Q: The target is an HPr domain-containing protein from Collinsella, possibly just one domain of it.

Target sequence: MLAACRAMGRGRAVELRRCRVVITFSHTITTPQGLHARPVVVICRAVLDHLSSVSVQLGERGASGSDMVGLMGLDGRGGDTLTFTIDGPDEHEVATEIRAICTQML

Starting nanobody: QVQLVQSGGGLVQAGGSLRLSCAASVRLSDLLVMGWYRQAPGKQRELVADIFSNGYIHYADSGKGRFTISRDNAKNTVYLQMNRLKPEDTAVYYCHAFGLGRGGESAWGQGTQVTVSS

Co-folded model of the target and the binder:
């Protein structure tokens, strides 16, 4: 889904550029194992196999979706909420895959 | 390696209906999500609908109320029923699947042309 573009800077026509629409969604971890190695590997694989960039936030901590060490370092546990931000030409496919990982493994 | 074979599609008049099918080479229970995307000439590929292994379904706004995704586990097949078709629905439709094979595997069907004439 495309969001409204940011309107122009000054004067009449800064040409409207297609807004970079990013996808953002959150998932609250429901599993006792949390954000452990298995879901981290699958997330990283999904991100690395696509063109879009992914960032993952847990509170004030963040990591790139392509950074397995960073994702493990978030130390996501049951009850924690992860927020994913996905930006790129195939962002819808990546978002679908990450939501599937979240709902089935986290 | 998951293979997806699509069928259906073709030319239909505005207001008509089409049903797209996508058969997977694995049991649907082995996949996390399947779905349909479409790409019109000069546009980026966009999500149409997806169905998760737990039965949860999501529809993009463009086809909401007109399109229905469903699955038949016995036939390893996912369907997209498209009703009240409009010329703006003209696109190549792609089936997509994602599963845990090989540490996370994305698969795409070959594409099916849908053309809606006025």
């Amino acid at each position: 889904m495309l969001a409204a573009c940011r309107a122009m800077g000054r004067g009449r026509a800064v040409e409207l550029r297609r807004c970079r629409v990013v996808i953002t969604f959150s998932h609250t971890i429901t599993t006792p194992q949390g954000l452990h190695a298995r879901p981290v590997v699958v997330i990283c694989r999904a991100v690395l196999d696509h063109l879009s960039s992914v960032s993952v936030q847990l509170g004030e901590r963040g990591a790139s979706g392509s950074d397995m060490v960073g994702l493990m370092g978030l130390d996501g546990r049951g009850g924690d909420t992860l927020t994913f931000t996905i930006d790129g030409p195939d962002e819808h496919e990546v978002a679908t895959e990450i939501r599937a990982i979240c709902t089935q493994m986290l | 390696q998951v293979q997806l074979v699509q069928s259906g599609g073709g030319l239909v008049q505005a207001g008509g209906s089409l049903r797209l099918s996508c058969a997977a080479s694995v049991r649907l229970s082995d996949l996390l999500v399947m779905g349909w995307y479409r790409q019109a000439p000069g546009k980026q590929r966009e999500l149409v609908a997806d169905i998760f292994s737990n039965g949860y379904i999501h529809y993009a706004d463009s086809g909401k109320g007109r399109f229905t995704i469903s699955r038949d586990n016995a036939k390893n097949t996912v369907y997209l029923q498209m009703n009240r078709l409009k010329p703006e629905d003209t696109a190549v439709y792609y089936c997509h699947a994602f599963g845990l094979g090989r540490g996370g595997e994305s698969a795409w069907g070959q594409g099916t042309q849908v053309t809606v004439s006025s």

Where does this binder sit?

A: On a mostly helical surface, where the target's nonpolar V42, A46, A100 and I101 lie among charged R45, E93, E97 and R99. All structures and effects on binding here are a prediction model's presumably sensible guesses, not measurements. Numbering runs sequentially along each chain, without an antibody scheme.

Q: The first step makes two swaps in the binder, F98→D and G103→D. What happens?

A: In CDR3, F98 rests against the target's A46, E97 and I101, while G103 grazes its V41, V42 and R45. Predicted binding is far weaker, with no reliable placement of the binder. Acids may be poorly suited to this partly nonpolar patch beside target E97.

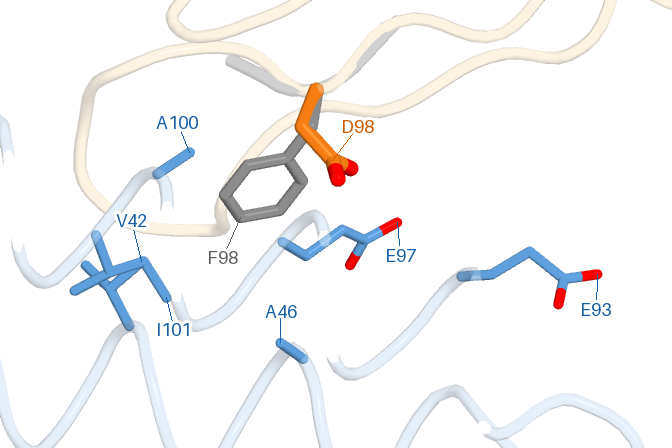
F98→D overlaid on the earlier pose near target A46, E97 and I101, with the old side chain gray, the new orange and target residues blue. Throughout, dashed lines are the polar contacts of just the one model drawn; the description keeps to bonds found in a majority of the models.

Q: What about F98→L with G103→S?

A: These replace the same residues, and the calculation strongly disfavors them. No clear pose emerges. Leucine may be unable to stand in for the flat ring, though serine could share the blame.

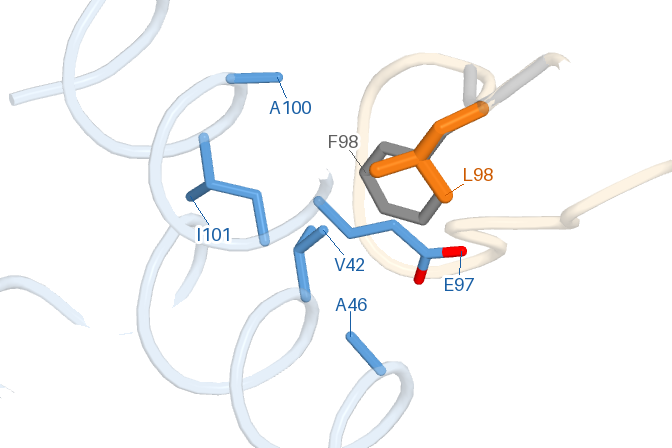
F98→L overlaid on the earlier pose, with target A46, E97 and I101.

Q: And F52→E, in CDR2?

A: F52 lies against the target's R99 and T103. The swap is predicted to impair binding severely, leaving the pose uncertain. A possible charge pair with target R99 apparently cannot replace the ring's packing.

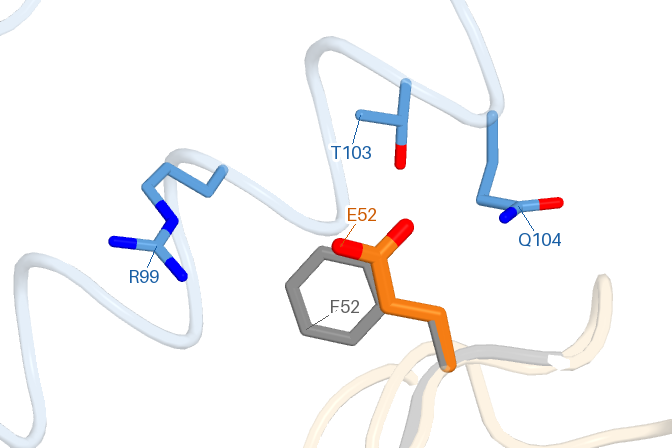
F52→E overlaid on the earlier pose, with target R99 and T103.

Q: How does F52→Y fare?

A: It adds a hydroxyl to that same ring beside target R99 and T103. This variant is less likely to bind, by the model. It has no dependable pose, so contacts cannot explain the cost in this sequence.

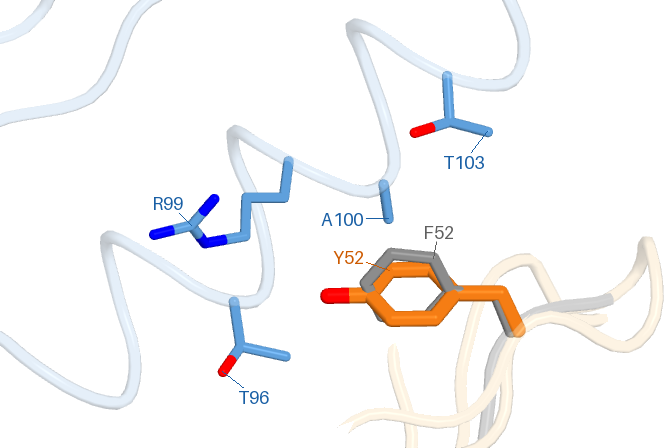
F52→Y beside target T96, R99, A100 and T103.

Q: What does S53→R do?

A: S53, also in CDR2, hydrogen-bonds to the target's Q104. Predicted binding is much stronger, and this becomes the current lead. Arginine keeps the bond, and the backbone of binder L32 gains one to the same glutamine. The longer side chain may help both loops settle around it.

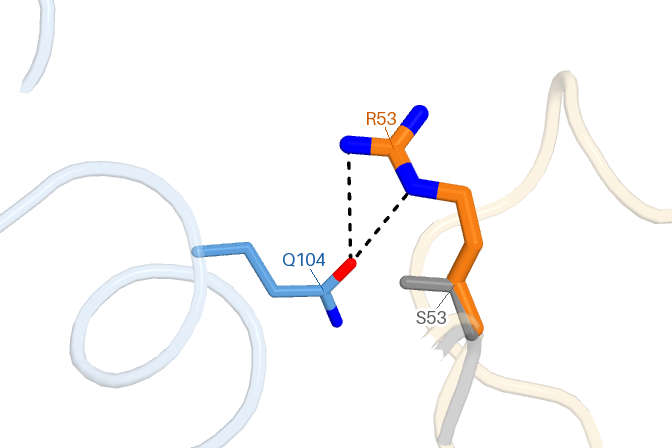
S53→R beside target Q104.

Q: From there, what about V33→F, F98→L and S106→V?

A: V33 in CDR1 touches target T96 and A100, F98 meets target V42, E97 and I101, and S106 in CDR3 hydrogen-bonds to that E97. The set is heavily disfavored by the calculation, which finds no convincing pose. Crowding, the missing ring and the lost hydroxyl could each contribute.

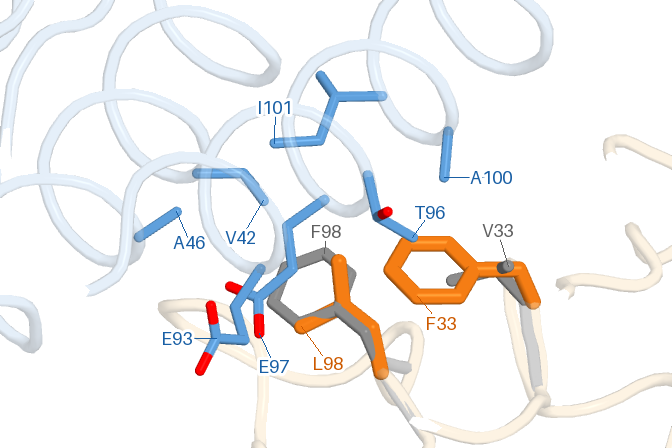
F98→L and V33→F overlaid on the earlier pose, with target T96, E97, A100 and I101.

Q: And S29→F, G104→I and S106→R?

A: S29 in CDR1 has no lasting contact, G104 in CDR3 brushes target V42, R45 and D49, and S106 bonds to target E97. The trio is predicted to improve binding and joins R53 in the current lead.

I104 packs against target V42, R45 and A46, and R106 forms salt bridges with target D49 and E97, while F29 stays unengaged. Added nonpolar surface and charge pairing plausibly outweigh contacts lost at binder L32, V33 and Y37, but no single swap can be credited.

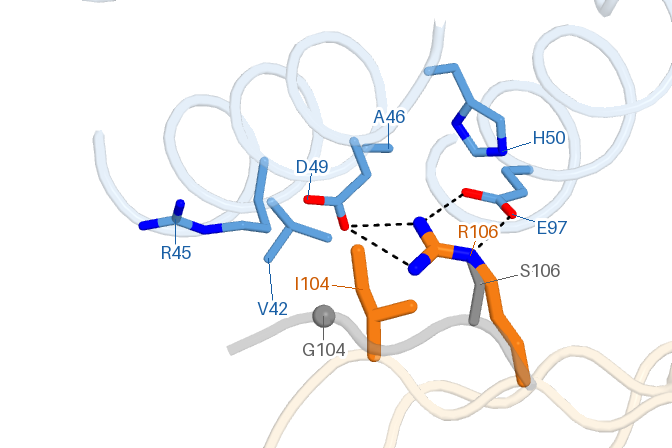
S106→R and G104→I among target V42, R45, A46, D49 and E97.

Q: What comes of F98→I with I104→P?

A: F98 now contacts target E97 and A100, and I104 covers target V42, R45 and A46. By the model, the variant is far less likely to bind, and its placement is unresolved. Proline may distort CDR3 just as the ring's packing disappears.

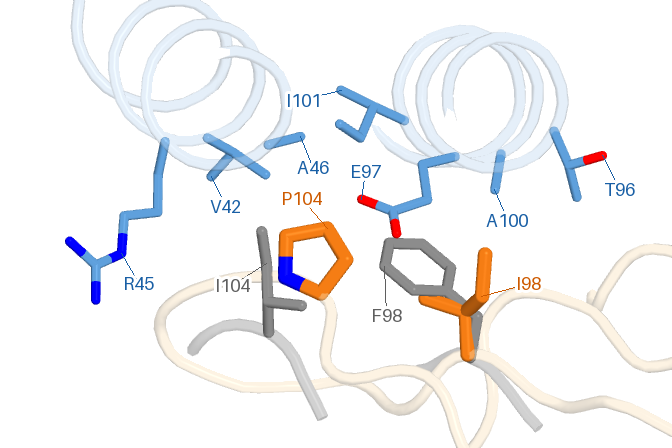
I104→P and F98→I with target V42, R45, A46, E97 and A100.

Q: Suppose the step is L31→F, D50→Q and F98→I?

A: L31 in CDR1 skims target Q104, D50 in CDR2 hydrogen-bonds to target T96, and F98 sits on target E97 and A100. Predicted binding is much weaker, without a trustworthy pose. Disturbing the hydrogen bond and the nearby ring together may be the cause.

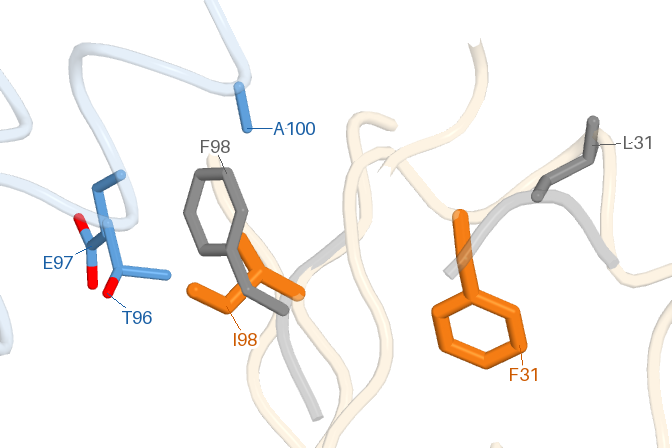
F98→I and L31→F, with target T96, E97 and A100.

Q: How about L31→N, F98→L and R106→E?

A: L31 and F98 start with those same contacts, and R106 bridges target D49 and E97. The calculation strongly disfavors the combination. The binder shifts, putting L98 against target A37, R38 and V41 and pairing E106 with that R38, while N31 has no steady partner. The reversed charge is probably repelled by the original acidic patch.

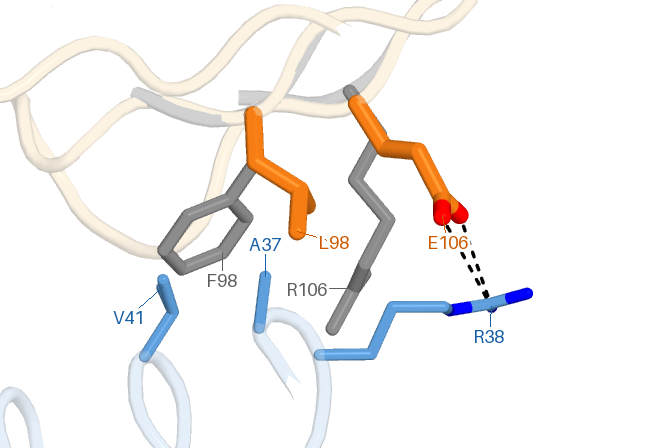
R106→E and F98→L near target A37, R38 and V41, with the old binder overlaid on the new pose.

Q: And Y56→Q, F98→Y and R106→S?

A: Y56 in CDR2 leans on target R99, while F98 and R106 flank target E97. These swaps are predicted to impair binding greatly. In an altered pose, Q56 touches target T103, Y98 hydrogen-bonds to target H50 and E97, and S106 bonds to target E93. The new bonds seemingly fail to repay the lost salt bridges.

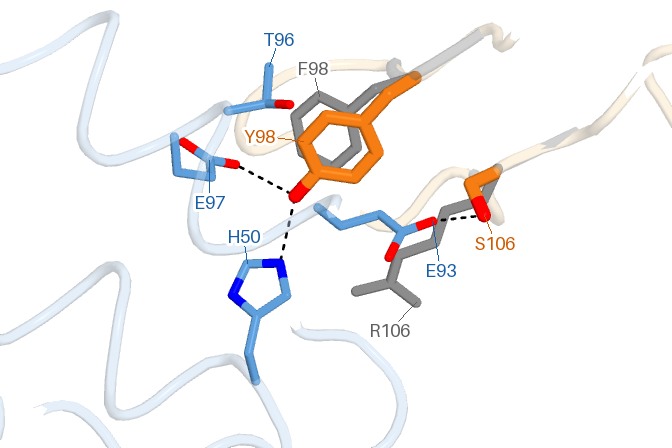
F98→Y and R106→S near target H50, E93 and E97, with the old binder overlaid on the new pose.

Q: What happens with F52→R and F98→K?

A: F52 now covers target T96, R99 and A100, and F98 meets target E97 and A100. Predicted binding is far weaker, and no pose is well defined. Flexible, charged chains are probably poor substitutes for two rings, and target R99 may repel R52.

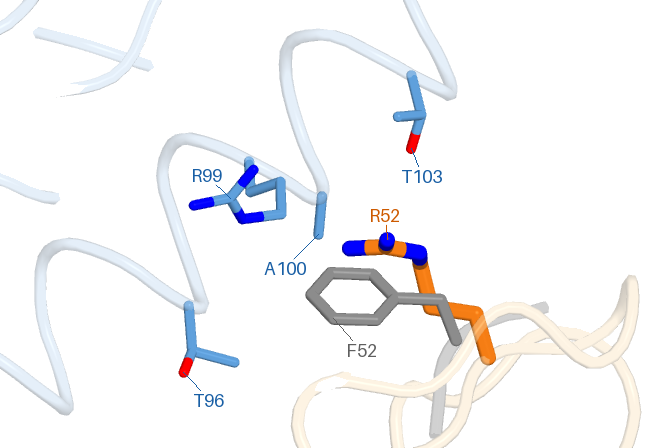
F52→R overlaid on the earlier pose, with target T96, R99 and A100.

Q: What about F52→L with Y56→G?

A: Both original rings touch target R99. The variant is less likely to bind, by the model. L52 only grazes target T103, G56 has no stable contact, and binder I104 loses target V42. The smaller residues appear to leave this part of the helix uncovered.

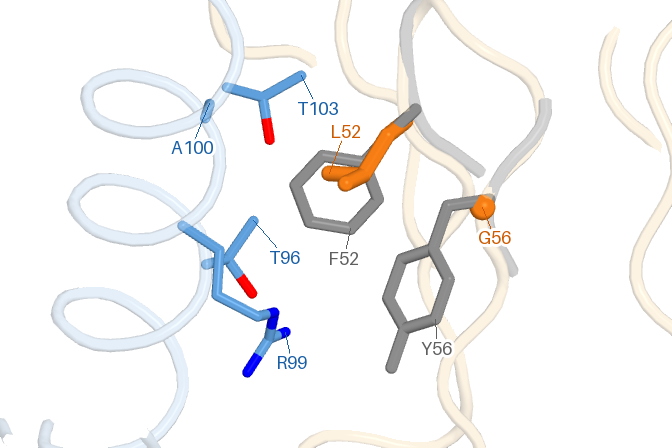
F52→L and Y56→G beside target T96, R99, A100 and T103.

Q: And F52→L, Y56→P and L100→N?

A: Besides those two rings, this replaces a CDR3 leucine lying against target I101 and Q104. It is strongly disfavored by the calculation. L52 makes only glancing contact, P56 has no steady partner, and N100 hydrogen-bonds to target Q104. Binder D50 gains a salt bridge to target R99 and binder H58 packs there too, but the lost nonpolar contact presumably matters more.

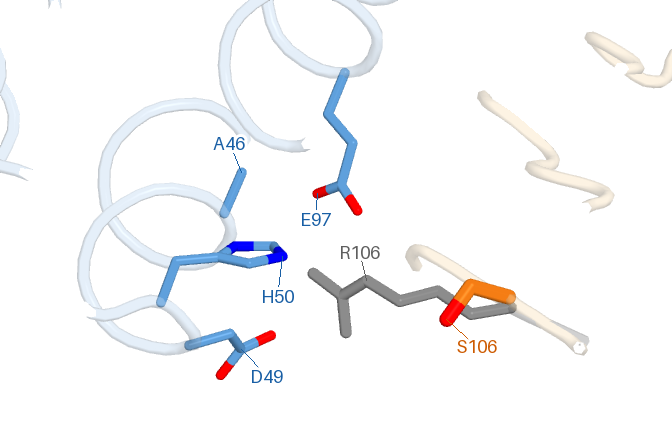
R106→S, a swap from a separate step, overlaid on the earlier pose with target D49 and E97.

Q: That R106→S step, paired with L100→I, comes just before the three-swap step in order. How does it compare with the same lead?

A: L100 starts against target I101 and Q104, and R106 pairs with target D49 and E97. Predicted binding is much weaker, with no reliable pose. Serine cannot form those salt bridges, a likely cost, though isoleucine may add to it. Neither L100→I nor L100→N is carried forward.

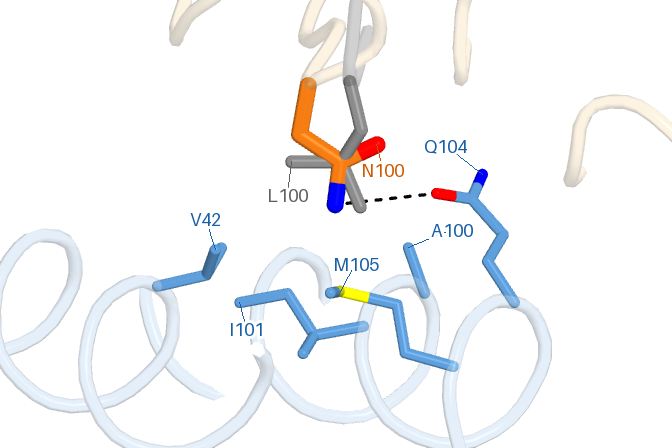
L100→N among target V42, I101, Q104 and M105.

Q: What do M34→V and F52→Y do together?

A: M34 in CDR1 has no steady target contact, and F52 rests on target T96, R99 and A100. The calculation favors the pair, which enters the current lead. Y52 packs against target R99 and A100, while V34 stays off the target. Binder V33 regains target A100 and binder Y37 packs and hydrogen-bonds at target H92, though binder I104 loses target V42.

Tyrosine alone is disfavored in the starting design, so its effect may depend on V34 or the earlier swaps, or V34 may supply the gain.

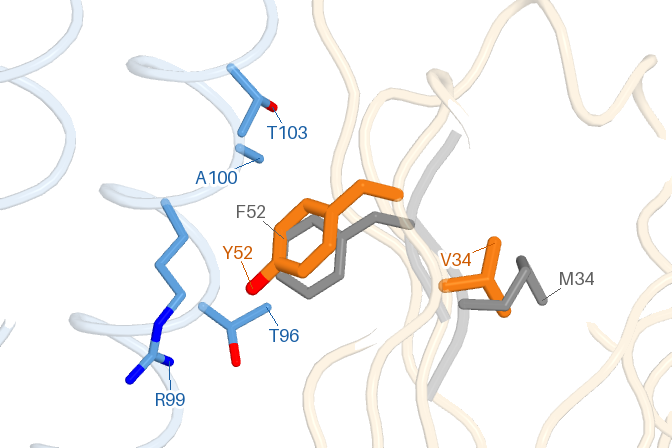
F52→Y and M34→V, with target T96, R99, A100 and T103.

Q: And D30→S, L31→N and L100→I?

A: The two CDR1 residues have no lasting contact in this lead, and L100 touches target V42. The step is predicted to impair binding. I100 meets target A100 and I101 instead, and binder Y52, F98 and I104 gain contacts. However, binder L32 loses target A100 and Q104, and binder V33 loses target T96, which suggests that CDR1 is loosened.

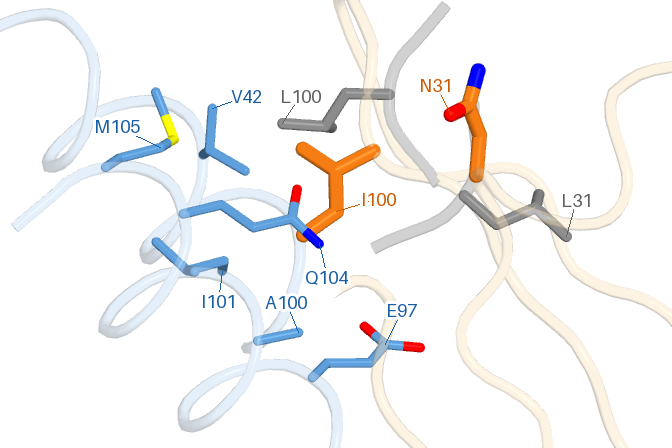
L100→I and L31→N, with target V42, A100, I101 and Q104.

Q: Which design comes out best overall?

A: The one carrying S29→F, M34→V, F52→Y, S53→R, G104→I and S106→R. Its predicted binding is far stronger than the starting design's, and its interface is modelled with confidence.

Final sequence: QVQLVQSGGGLVQAGGSLRLSCAASVRLFDLLVVGWYRQAPGKQRELVADIYRNGYIHYADSGKGRFTISRDNAKNTVYLQMNRLKPEDTAVYYCHAFGLGRGIERAWGQGTQVTVSS

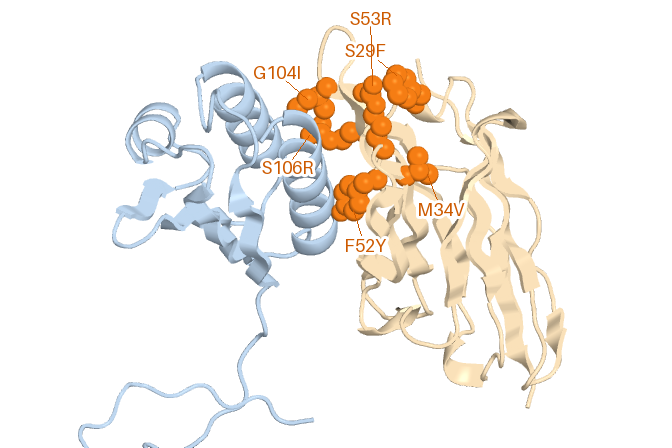
The whole final complex, with the target pale blue, the binder pale orange and side chains that differ from the start as orange spheres.

Q: So what does this target want from a binder?

A: The predictions favor phenylalanine at binder position 98, against target E97, A100 and I101. Every replacement is strongly disfavored, though always alongside other swaps. They also favor an aromatic ring at 52 over target R99 and A100, nonpolar L100 and I104 by target V42, R45 and A46, and R106 between target D49 and E97. R53 is the only swap with a predicted gain on its own, although its bond to target Q104 is not evident in the final interface.

Around these, binder L32 and V33 cover target A100, binder Y37 and D50 hydrogen-bond to target T96, and binder W108 rests on target E93. The predictions argue against charged or smaller residues replacing the rings, against sets that introduce proline at contact positions, and against giving up the positive charge facing the acidic patch.